The target was a relaxase/mobilization nuclease domain-containing protein from Phascolarctobacterium.

Target sequence, possibly a single domain of the protein: MAIVKTTTQNPKTLHGILQYIEDPNKTTSAFTSGSGISANYALEEMNLVKYVHHKTDRRQYKQFIVSFNEQESIMLSNEFLHQLAKEISKYFSFAYHTFWAIHLDNKNKHIHFIVNSVNTFTGEKLSFWKQELCDFKLFVDKLIQSYGLTPVKMYSHKASDEKQ

Starting nanobody, numbered sequentially along the chain: QVQLVESGGGLVRTGGSLRLSCAASGSDLGAIRFKWYRQAPGLQREWIATIFFLDIPVYASSVEGRFTGSRENEETVYLYLNNLEPEDTAVYYCEVLVFRTGKYYWGQGTQVTVSS

Here is the predicted structure of the unmutated complex.
Amino acid sequence: MAIVKTTTQNPKTLHGILQYIEDPNKTTSAFTSGSGISANYALEEMNLVKYVHHKTDRRQYKQFIVSFNEQESIMLSNEFLHQLAKEISKYFSFAYHTFWAIHLDNKNKHIHFIVNSVNTFTGEKLSFWKQELCDFKLFVDKLIQSYGLTPVKMYSHKASDEKQ
Amino acid sequence: QVQLVESGGGLVRTGGSLRLSCAASGSDLGAIRFKWYRQAPGLQREWIATIFFLDIPVYASSVEGRFTGSRENEETVYLYLNNLEPEDTAVYYCEVLVFRTGKYYWGQGTQVTVSS
């Protein structure tokens, strides 16, 4: 079962968060992409939407992180994660420019999704509260299941092995 | 503007089957997500199924195995109700989310009555 979480806006700027998640120690250009935008011009294209709709202030983006545990991460090829990230991003990219990066520097692989705060078509700010997050998590879980994958529960060892 | 029309409700005996449909109409809706709810007399509205834009159905545990949701096309879904019991008697509602606009729409409901 994928863990889906969202964060407060830090860094405050779209440039800052895109620079942060594109860290070459964590990812490469082969594992970053844009949905609804060109990856190379994500910042410019997302900001243009804000400018056109006169909504350049306040929240600049929303971040979602889809995380896999260590055993899931061992089972998932990087190519499959790329395909999965692309399919997950469609959830937002029908309405919001989205950039994503797969981070491979940890035993727990994860995908960062940076969603523009302004709807490309209507100019409304993204609103993503309790029910919408639940629906997104449900979509991610069922999408993963449709590829024949299920979250692998961690098997605990005997407590004596871990000594508390 | 988006309009939803539910249909397919009716009276059926215990063990019977029905097919509900929900059709969304509007120009160029793009990707949409359907949800089915039901409300029995005196009870709160209950979520029973979600059908995402990739024809990915999800069911409430109370109906899983008996009800099947499917997408006919981008604007129409079906809910197949099998092995109906009196406890399934309710008004069944369709909700649509249009992803492009973020707007929600509800249908008028269709009555399902299961007699013993």
């Amino acid at each position: 079962m994928a863990i889906v979480k969202t964060t407060t806006q830090n860094p405050k700027t779209l440039h800052g968060i895109l620079q942060y998640i594109e860290d070459p120690n964590k990812t490469t250009s082969a594992f970053t992409s844009g949905s609804g935008i060109s990856a190379n011009y994500a910042l410019e294209e997302m900001n243009l939407v804000k400018y056109v709709h006169h909504k350049t202030d306040r929240r600049q983006y929303k971040q979602f992180i889809v995380s896999f545990n260590e055993q899931e991460s061992i089972m998932l090829s990087n190519e499959f994660l790329h395909q999965l990230a692309k399919e997950i991003s469609k959830y937002f990219s029908f309405a919001y420019h989205t950039f994503w990066a797969i981070h491979l520097d940890n035993k727990n692989k994860h995908i960062h999704f940076i969603v523009n705060s302004v709807n490309t078509f209507t100019g409304e700010k993204l609103s993503f509260w309790k029910q919408e997050l639940c629906d997104f998590k449900l979509f991610v879980d069922k999408l993963i299941q449709s590829y024949g994958l299920t979250p692998v529960k961690m098997y605990s060892h005997k407590a004596s092995d871990e000594k508390q | 503007q988006v309009q939803l029309v539910e249909s397919g409700g009716g009276l059926v005996r215990t063990g019977g089957s029905l097919r509900l449909s929900c059709a969304a109409s509007g120009s160029d809706l793009g990707a949409i997500r359907f949800k089915w709810y039901r409300q029995a007399p005196g009870l709160q509205r209950e979520w029973i199924a979600t059908i995402f834009f990739l024809d990915i159905p999800v069911y409430a545990s109370s109906v899983e195995g008996r009800f099947t949701g499917s997408r006919e096309n981008e604007e129409t879904v079906y809910l197949y109700l099998n092995n109906l019991e009196p406890e399934d008697t309710a008004v069944y509602y369709c909700e649509v989310l249009v992803f492009r606009t973020g707007k929600y729409y509800w249908g008028q409901g269709t009555q399902v009555t299961v007699s013993s």

All structures and binding outcomes reported here were computed, and none was measured.

The first variant carried F52Y in CDR2 and was far less likely to bind, by the model. In the parent, the binder's Phe52 lay against target residues Tyr91, Leu138 and Phe139, whereas the variant could not be placed with confidence. Tyrosine adds only a hydroxyl, which suggests that this largely hydrophobic helical surface could not accommodate a polar group at the tip of the ring.

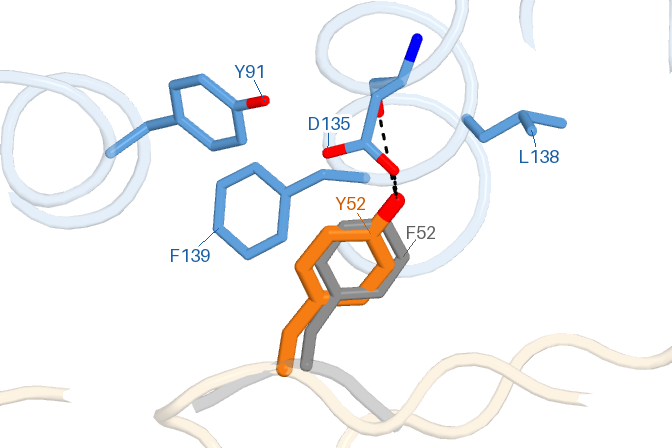
F52Y beside target Tyr91, Asp135, Leu138 and Phe139, with the old side chain in gray, the new one in orange and target residues in blue. Dashes in these pictures mark polar contacts in a single prediction; the text goes by what most predictions agree on, which may be fewer bonds.

I56N, also in CDR2, gave a large predicted loss. The parent's Ile56 rested on the target's Phe139, Lys142 and Leu143, and with asparagine no reliable pose emerged. An amide is similar in size to the side chain it replaced but needs hydrogen-bond partners, which this mostly nonpolar patch probably could not supply.

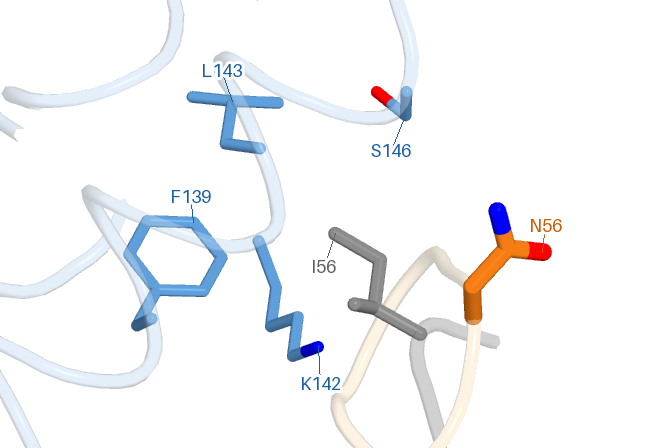
I56N laid onto the parent's pose, near target Phe139, Lys142, Leu143 and Ser146.

In CDR3, F99Y left predicted binding essentially unchanged, and the parent was retained. The tyrosine met the target's Phe94 as phenylalanine had, although the binder's Thr101 lost its contact with target Thr122. A hydroxyl thus seemed tolerable beside this target loop, but brought no evident benefit.

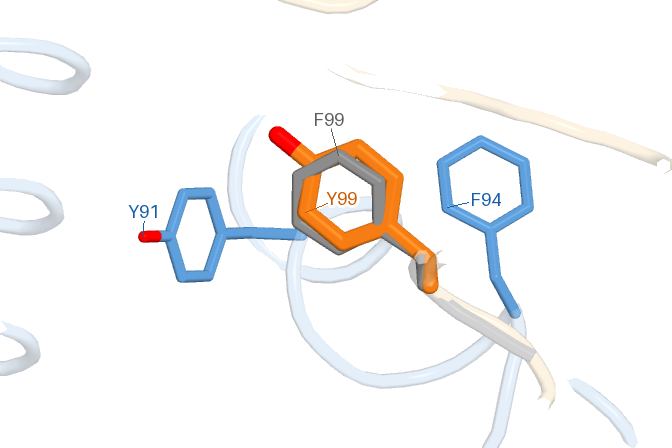
F99Y with target Tyr91 and Phe94.

Combining R33K in CDR1 with F53A in CDR2 made the nanobody less likely to bind, by the model. Lysine preserved the salt bridge from position 33 to target Asp135. Phe53, however, had lain among the target's Lys90, Tyr91, Phe94 and Phe139, and alanine only grazed Lys90 and Phe139. The binder's Phe99 also exchanged target Phe94 for Phe92 and a backbone hydrogen bond to Asn119. The missing ring was the likelier cause, though neither substitution was tested alone.

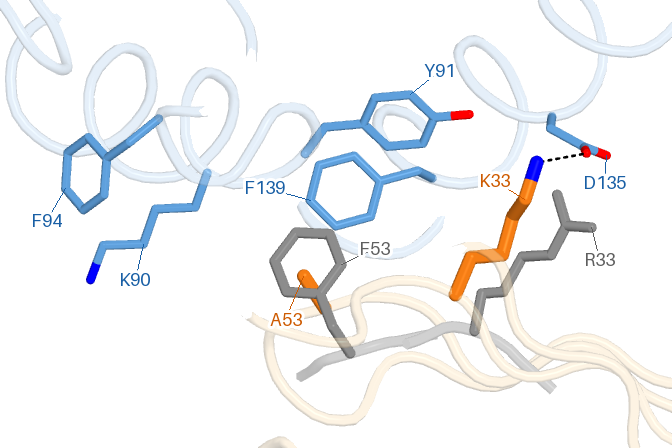
F53A and R33K with target Lys90, Tyr91, Phe94, Asp135 and Phe139.

With I56E, the predicted loss was large. The isoleucine's contacts with target Phe139, Lys142 and Leu143 gave way to a complex that could not be modelled confidently. Although glutamate might in principle pair with Lys142, the cost of holding a charge against the neighbouring hydrophobic residues presumably dominated, in keeping with the asparagine result.

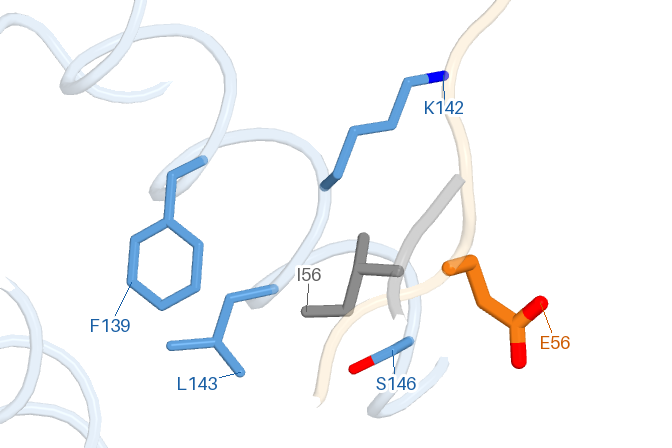
I56E laid onto the parent's pose, near target Phe139, Lys142, Leu143 and Ser146.

The F53G variant was much less likely to bind, by the model, and had no dependable pose. Glycine removed the entire side chain that had bridged target Lys90, Tyr91, Phe94 and Phe139, and may also have loosened CDR2. This single substitution strengthened the inference that the ring at position 53 anchored the interface.

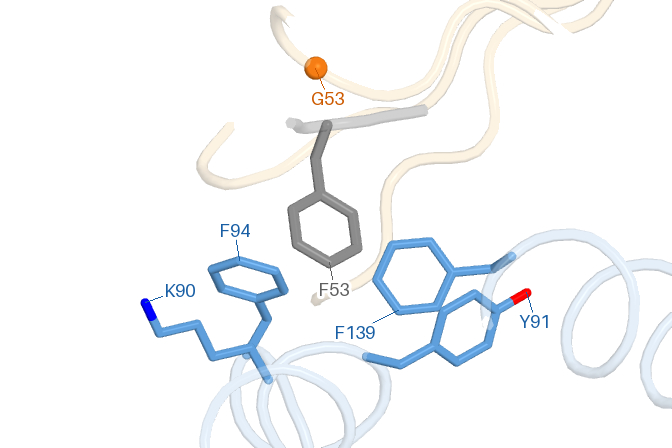
F53G laid onto the parent's pose, near target Lys90, Tyr91, Phe94 and Phe139.

R33Y together with K103R in CDR3 produced a predicted loss. Tyrosine could not reproduce the salt bridge between Arg33 and target Asp135, and merely brushed Tyr91. At position 103, lysine's marginal contact with target Glu124 was replaced by no persistent contact, and the binder's Thr101 left target Thr122. Removal of the charge pair seemed the more plausible explanation, although the substitutions were not separated.

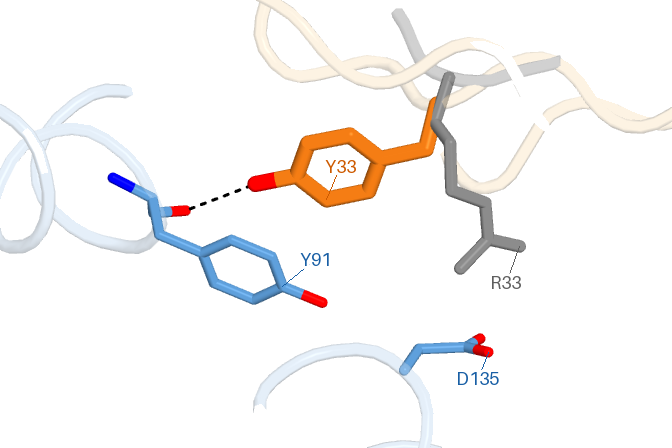
R33Y with target Tyr91 and Asp135.

A variant bearing K35R and F52Y showed a large predicted loss, with no trustworthy placement on the target. In the parent, Lys35 of CDR1 formed a further salt bridge to target Asp135, while Phe52 covered Tyr91, Leu138 and Phe139. Since F52Y alone had been similarly damaging, the result said little about arginine at position 35.

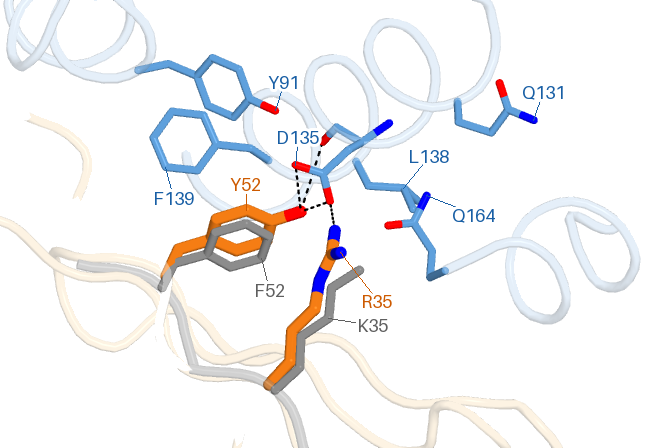
F52Y and K35R with target Tyr91, Gln131, Asp135, Leu138 and Phe139.

The pairing of F99A with K103R gave a predicted gain and became the new parent. Alanine kept the contact with target Phe94 and added a backbone hydrogen bond to Asn119, while arginine, like lysine, only skimmed Glu124. Elsewhere, the binder's Ile32 and Leu54 reached target Tyr91 and Glu87, respectively, as its Ala31 and Thr101 lost target Phe94 and Thr122. A smaller residue at position 99 may have let the loops settle differently, but the gain could be assigned only to the pair.

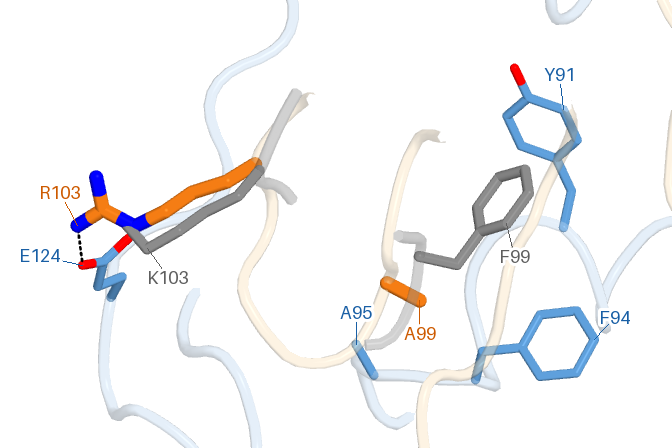
F99A and K103R with target Tyr91, Phe94, Ala95 and Glu124.

On this background, F52Y with I56W was far less likely to bind, by the model. The parent's Phe52 contacted target Tyr91, Asp135, Leu138 and Phe139, and its Ile56 contacted Phe139, Lys142 and Leu143; the variant yielded no credible pose. Tryptophan might have crowded the helix, but the tyrosine was a sufficient explanation.

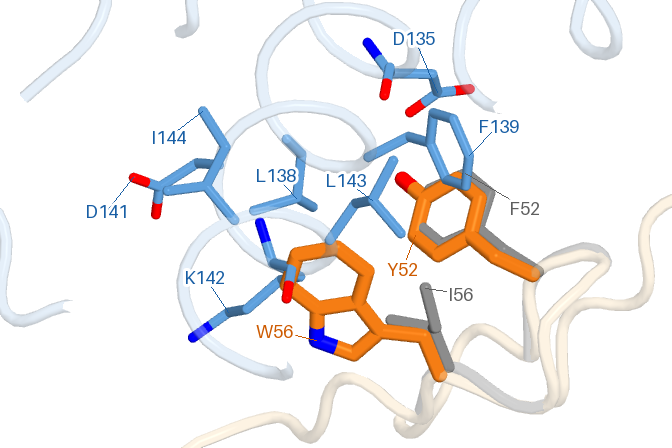
I56W and F52Y laid onto the parent's pose, near target Asp135, Leu138, Phe139, Lys142 and Leu143.

Introducing I32L in CDR1 and Y104W in CDR3 led to a large predicted loss. The binder's Ile32 had touched target Tyr91 and its Tyr104 had hydrogen-bonded to Glu132, but neither replacement held a lasting contact. Its Phe53 also came away from target Lys90, Tyr91 and Phe139. New interactions, including those of the binder's Arg33 with target Tyr91 and Glu132, evidently did not compensate. Either the altered branching at position 32 or the loss of the hydroxyl at 104 could have disturbed the fit.

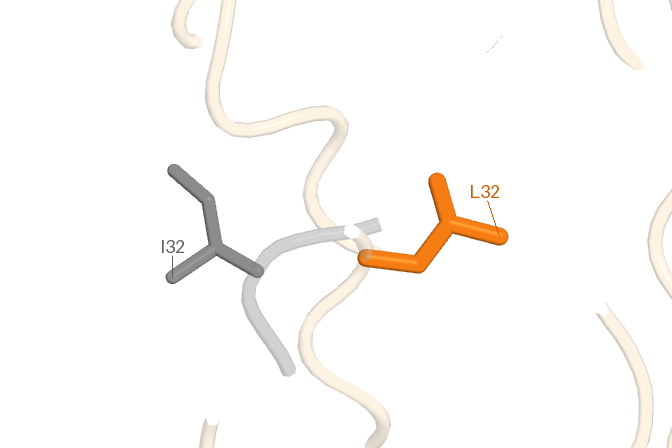
I32L with the parent laid onto the variant's pose, where no target residue is close enough to be drawn.

V58A in CDR2 combined with A99R made no appreciable difference to predicted binding, so the parent stood. Alanine at position 58 kept valine's contacts with target Leu138 and Lys142, and the binder's Trp47 gained Leu138. Arg99 lay against target Tyr91 and Phe94 and hydrogen-bonded to the Tyr91 backbone. However, the bond from position 99 to target Asn119 disappeared, as did the contact of the binder's Ile32 with Tyr91, so interactions appeared mainly to have been traded.

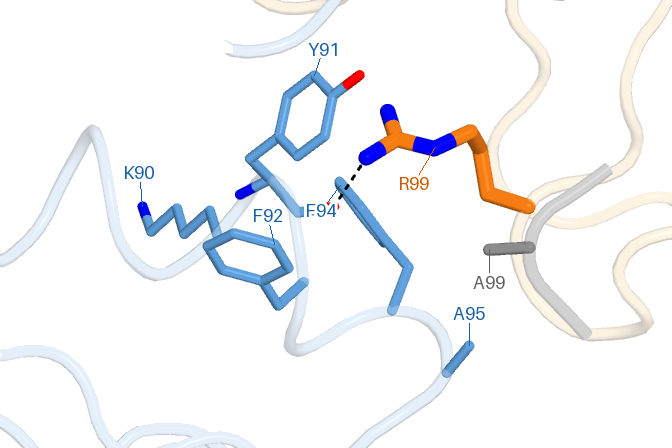
A99R with target Lys90, Tyr91, Phe92, Phe94 and Ala95.

When F52Y was paired with L54V, the predicted loss was large and the pose could not be resolved. The parent's Leu54 touched target Glu87 and Phe139, which a shorter valine might not reach. Any such effect was masked by the tyrosine at position 52, facing target Leu138 and Phe139, which had accompanied a severe predicted loss in every combination.

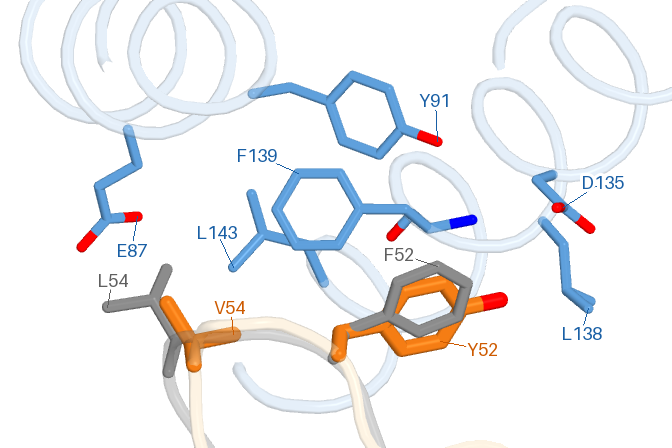
F52Y and L54V laid onto the parent's pose, near target Glu87, Tyr91, Asp135, Leu138, Phe139 and Leu143.

V58A alone made the nanobody more likely to bind, by the model, and was carried forward. Both valine and alanine contacted target Leu138 and Lys142, so the contacts did not explain the gain, although a smaller side chain may have sat more easily against the helix. The comparison also suggested that A99R had offset this benefit in the earlier double variant.

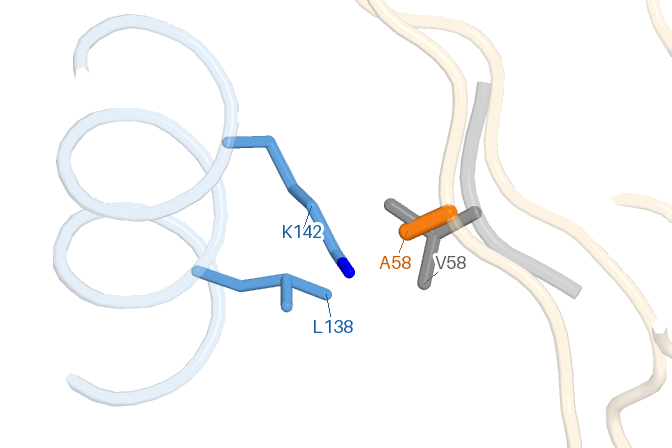
V58A with target Leu138 and Lys142.

Predicted binding stayed about level with T101I, which was not adopted. Threonine had made only glancing contact with target Thr122 and Glu124, and isoleucine just reached Thr122. The binder's Ala31 regained target Phe94, while its Ile32 lost Tyr91 and its Ala99 lost the bond to Asn119. This peripheral CDR3 position apparently offered little for a more hydrophobic side chain to bury.

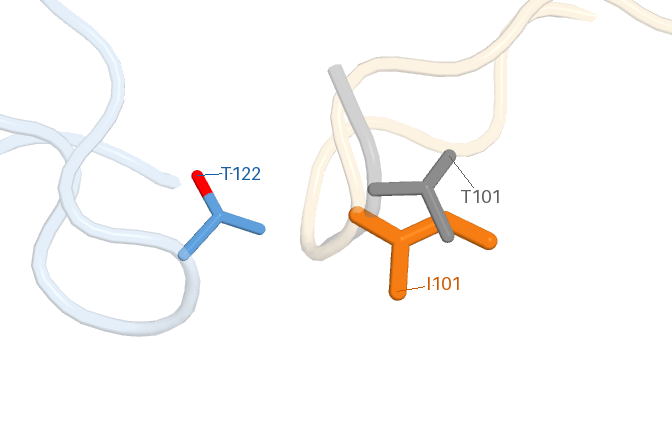
T101I with target Thr122.

R33G caused a large predicted loss. The salt bridge to target Asp135 vanished, glycine made no stable contact, and the pose shifted, separating the binder's Leu54 from target Glu87 and its Tyr104 from Glu132. Together with the tyrosine variant, this suggested that a positive charge at position 33 helped to orient the nanobody, though added backbone flexibility may also have contributed.

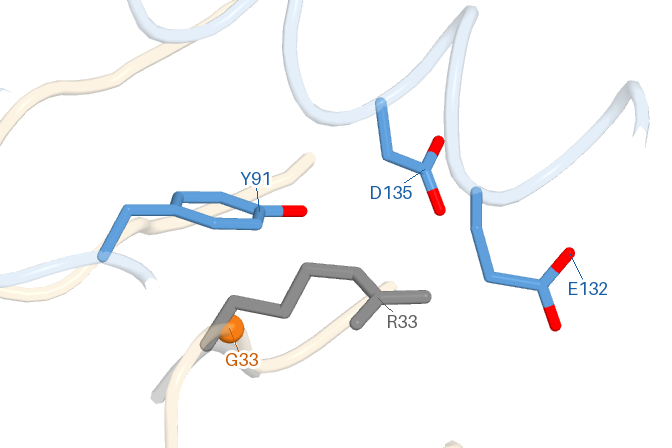
R33G with target Tyr91, Glu132 and Asp135.

The CDR3 substitutions R100V and T101A yielded a variant less likely to bind, by the model. Valine retained arginine's contact with target Phe121 and formed a backbone hydrogen bond to Asn119, while Ala101 lost Thr122 and scarcely reached Glu124. The binder's Ala99 gave up its own bond to target Asn119, and its Ile32 left Tyr91. Similar losses had been tolerated with T101I, so the contacts did not clearly account for the outcome.

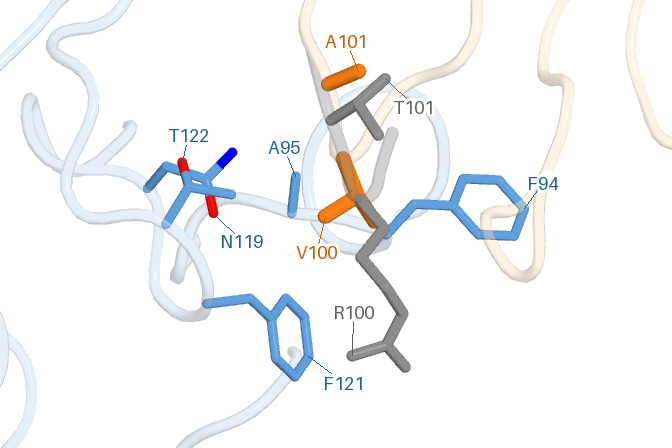
R100V and T101A with target Phe94, Ala95, Asn119, Phe121 and Thr122.

F52W together with G102F produced a predicted gain, and both were kept. Tryptophan stayed on target Leu138 and Phe139 but gave up Tyr91 and Asp135. In CDR3, where Gly102 had made no consistent contact, phenylalanine nestled among target Tyr91, Phe92, Tyr96 and Leu126. The binder's Arg103 also formed a salt bridge with target Glu124, although its Ala99 lost the bond to Asn119. Filling an unused hydrophobic site was a plausible source of the gain, but neither substitution was isolated. The tolerance of tryptophan suggested that tyrosine's difficulty at position 52 lay in its hydroxyl rather than its bulk.

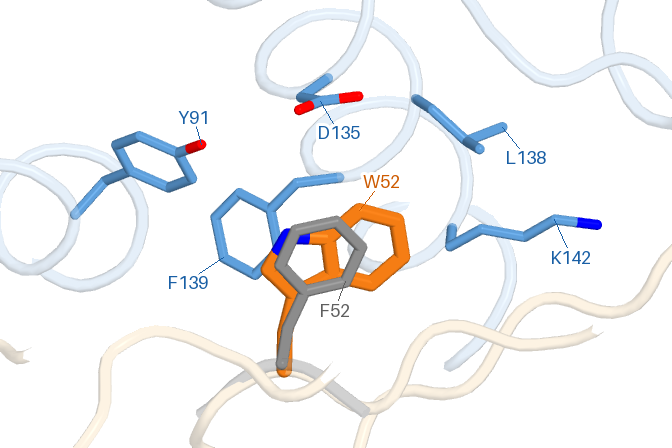
F52W with target Tyr91, Asp135, Leu138, Phe139 and Lys142.

This last variant was the best overall, differing from the start by F52W, V58A, F99A, G102F and K103R. Its interface was predicted with confidence, and it was far more likely to bind than the starting nanobody, by the model.

Final sequence: QVQLVESGGGLVRTGGSLRLSCAASGSDLGAIRFKWYRQAPGLQREWIATIWFLDIPAYASSVEGRFTGSRENEETVYLYLNNLEPEDTAVYYCEVLVARTFRYYWGQGTQVTVSS

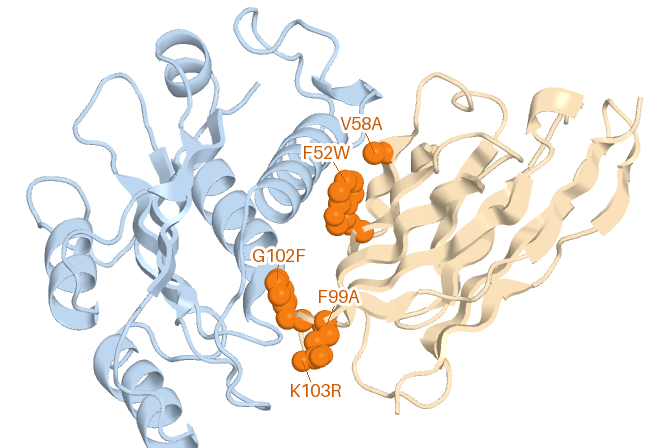
The final complex, with the target in pale blue, the binder in pale orange and the side chains that differ from the start as orange spheres.

Overall, the predictions favored hydrophobic coverage of the target's helices by CDR2: phenylalanine or tryptophan at binder position 52 against Leu138 and Phe139, phenylalanine at 53 against Lys90, Tyr91 and Phe139, isoleucine at 56 beside Phe139, Lys142 and Leu143, and a small alanine at 58. They also favored a positive charge at binder position 33, which shared target Asp135 with the binder's Lys35. In CDR3, the preferred design placed an aromatic ring at 102 among target Tyr91, Phe92, Tyr96 and Leu126, with alanine at 99 beside Phe94 and arginine at 103 opposite Glu124, although each was introduced with another substitution. Binder positions 99 and 101 appeared comparatively permissive.

The predictions argued against tyrosine at binder position 52, polar or charged residues at 56, and removal of the ring at 53 or the charge at 33. On the less direct evidence of paired substitutions, they also favored retaining the binder's Ile32 against target Tyr91, its Arg100 against Phe121 and its Tyr104 as a hydrogen-bond partner for Glu132.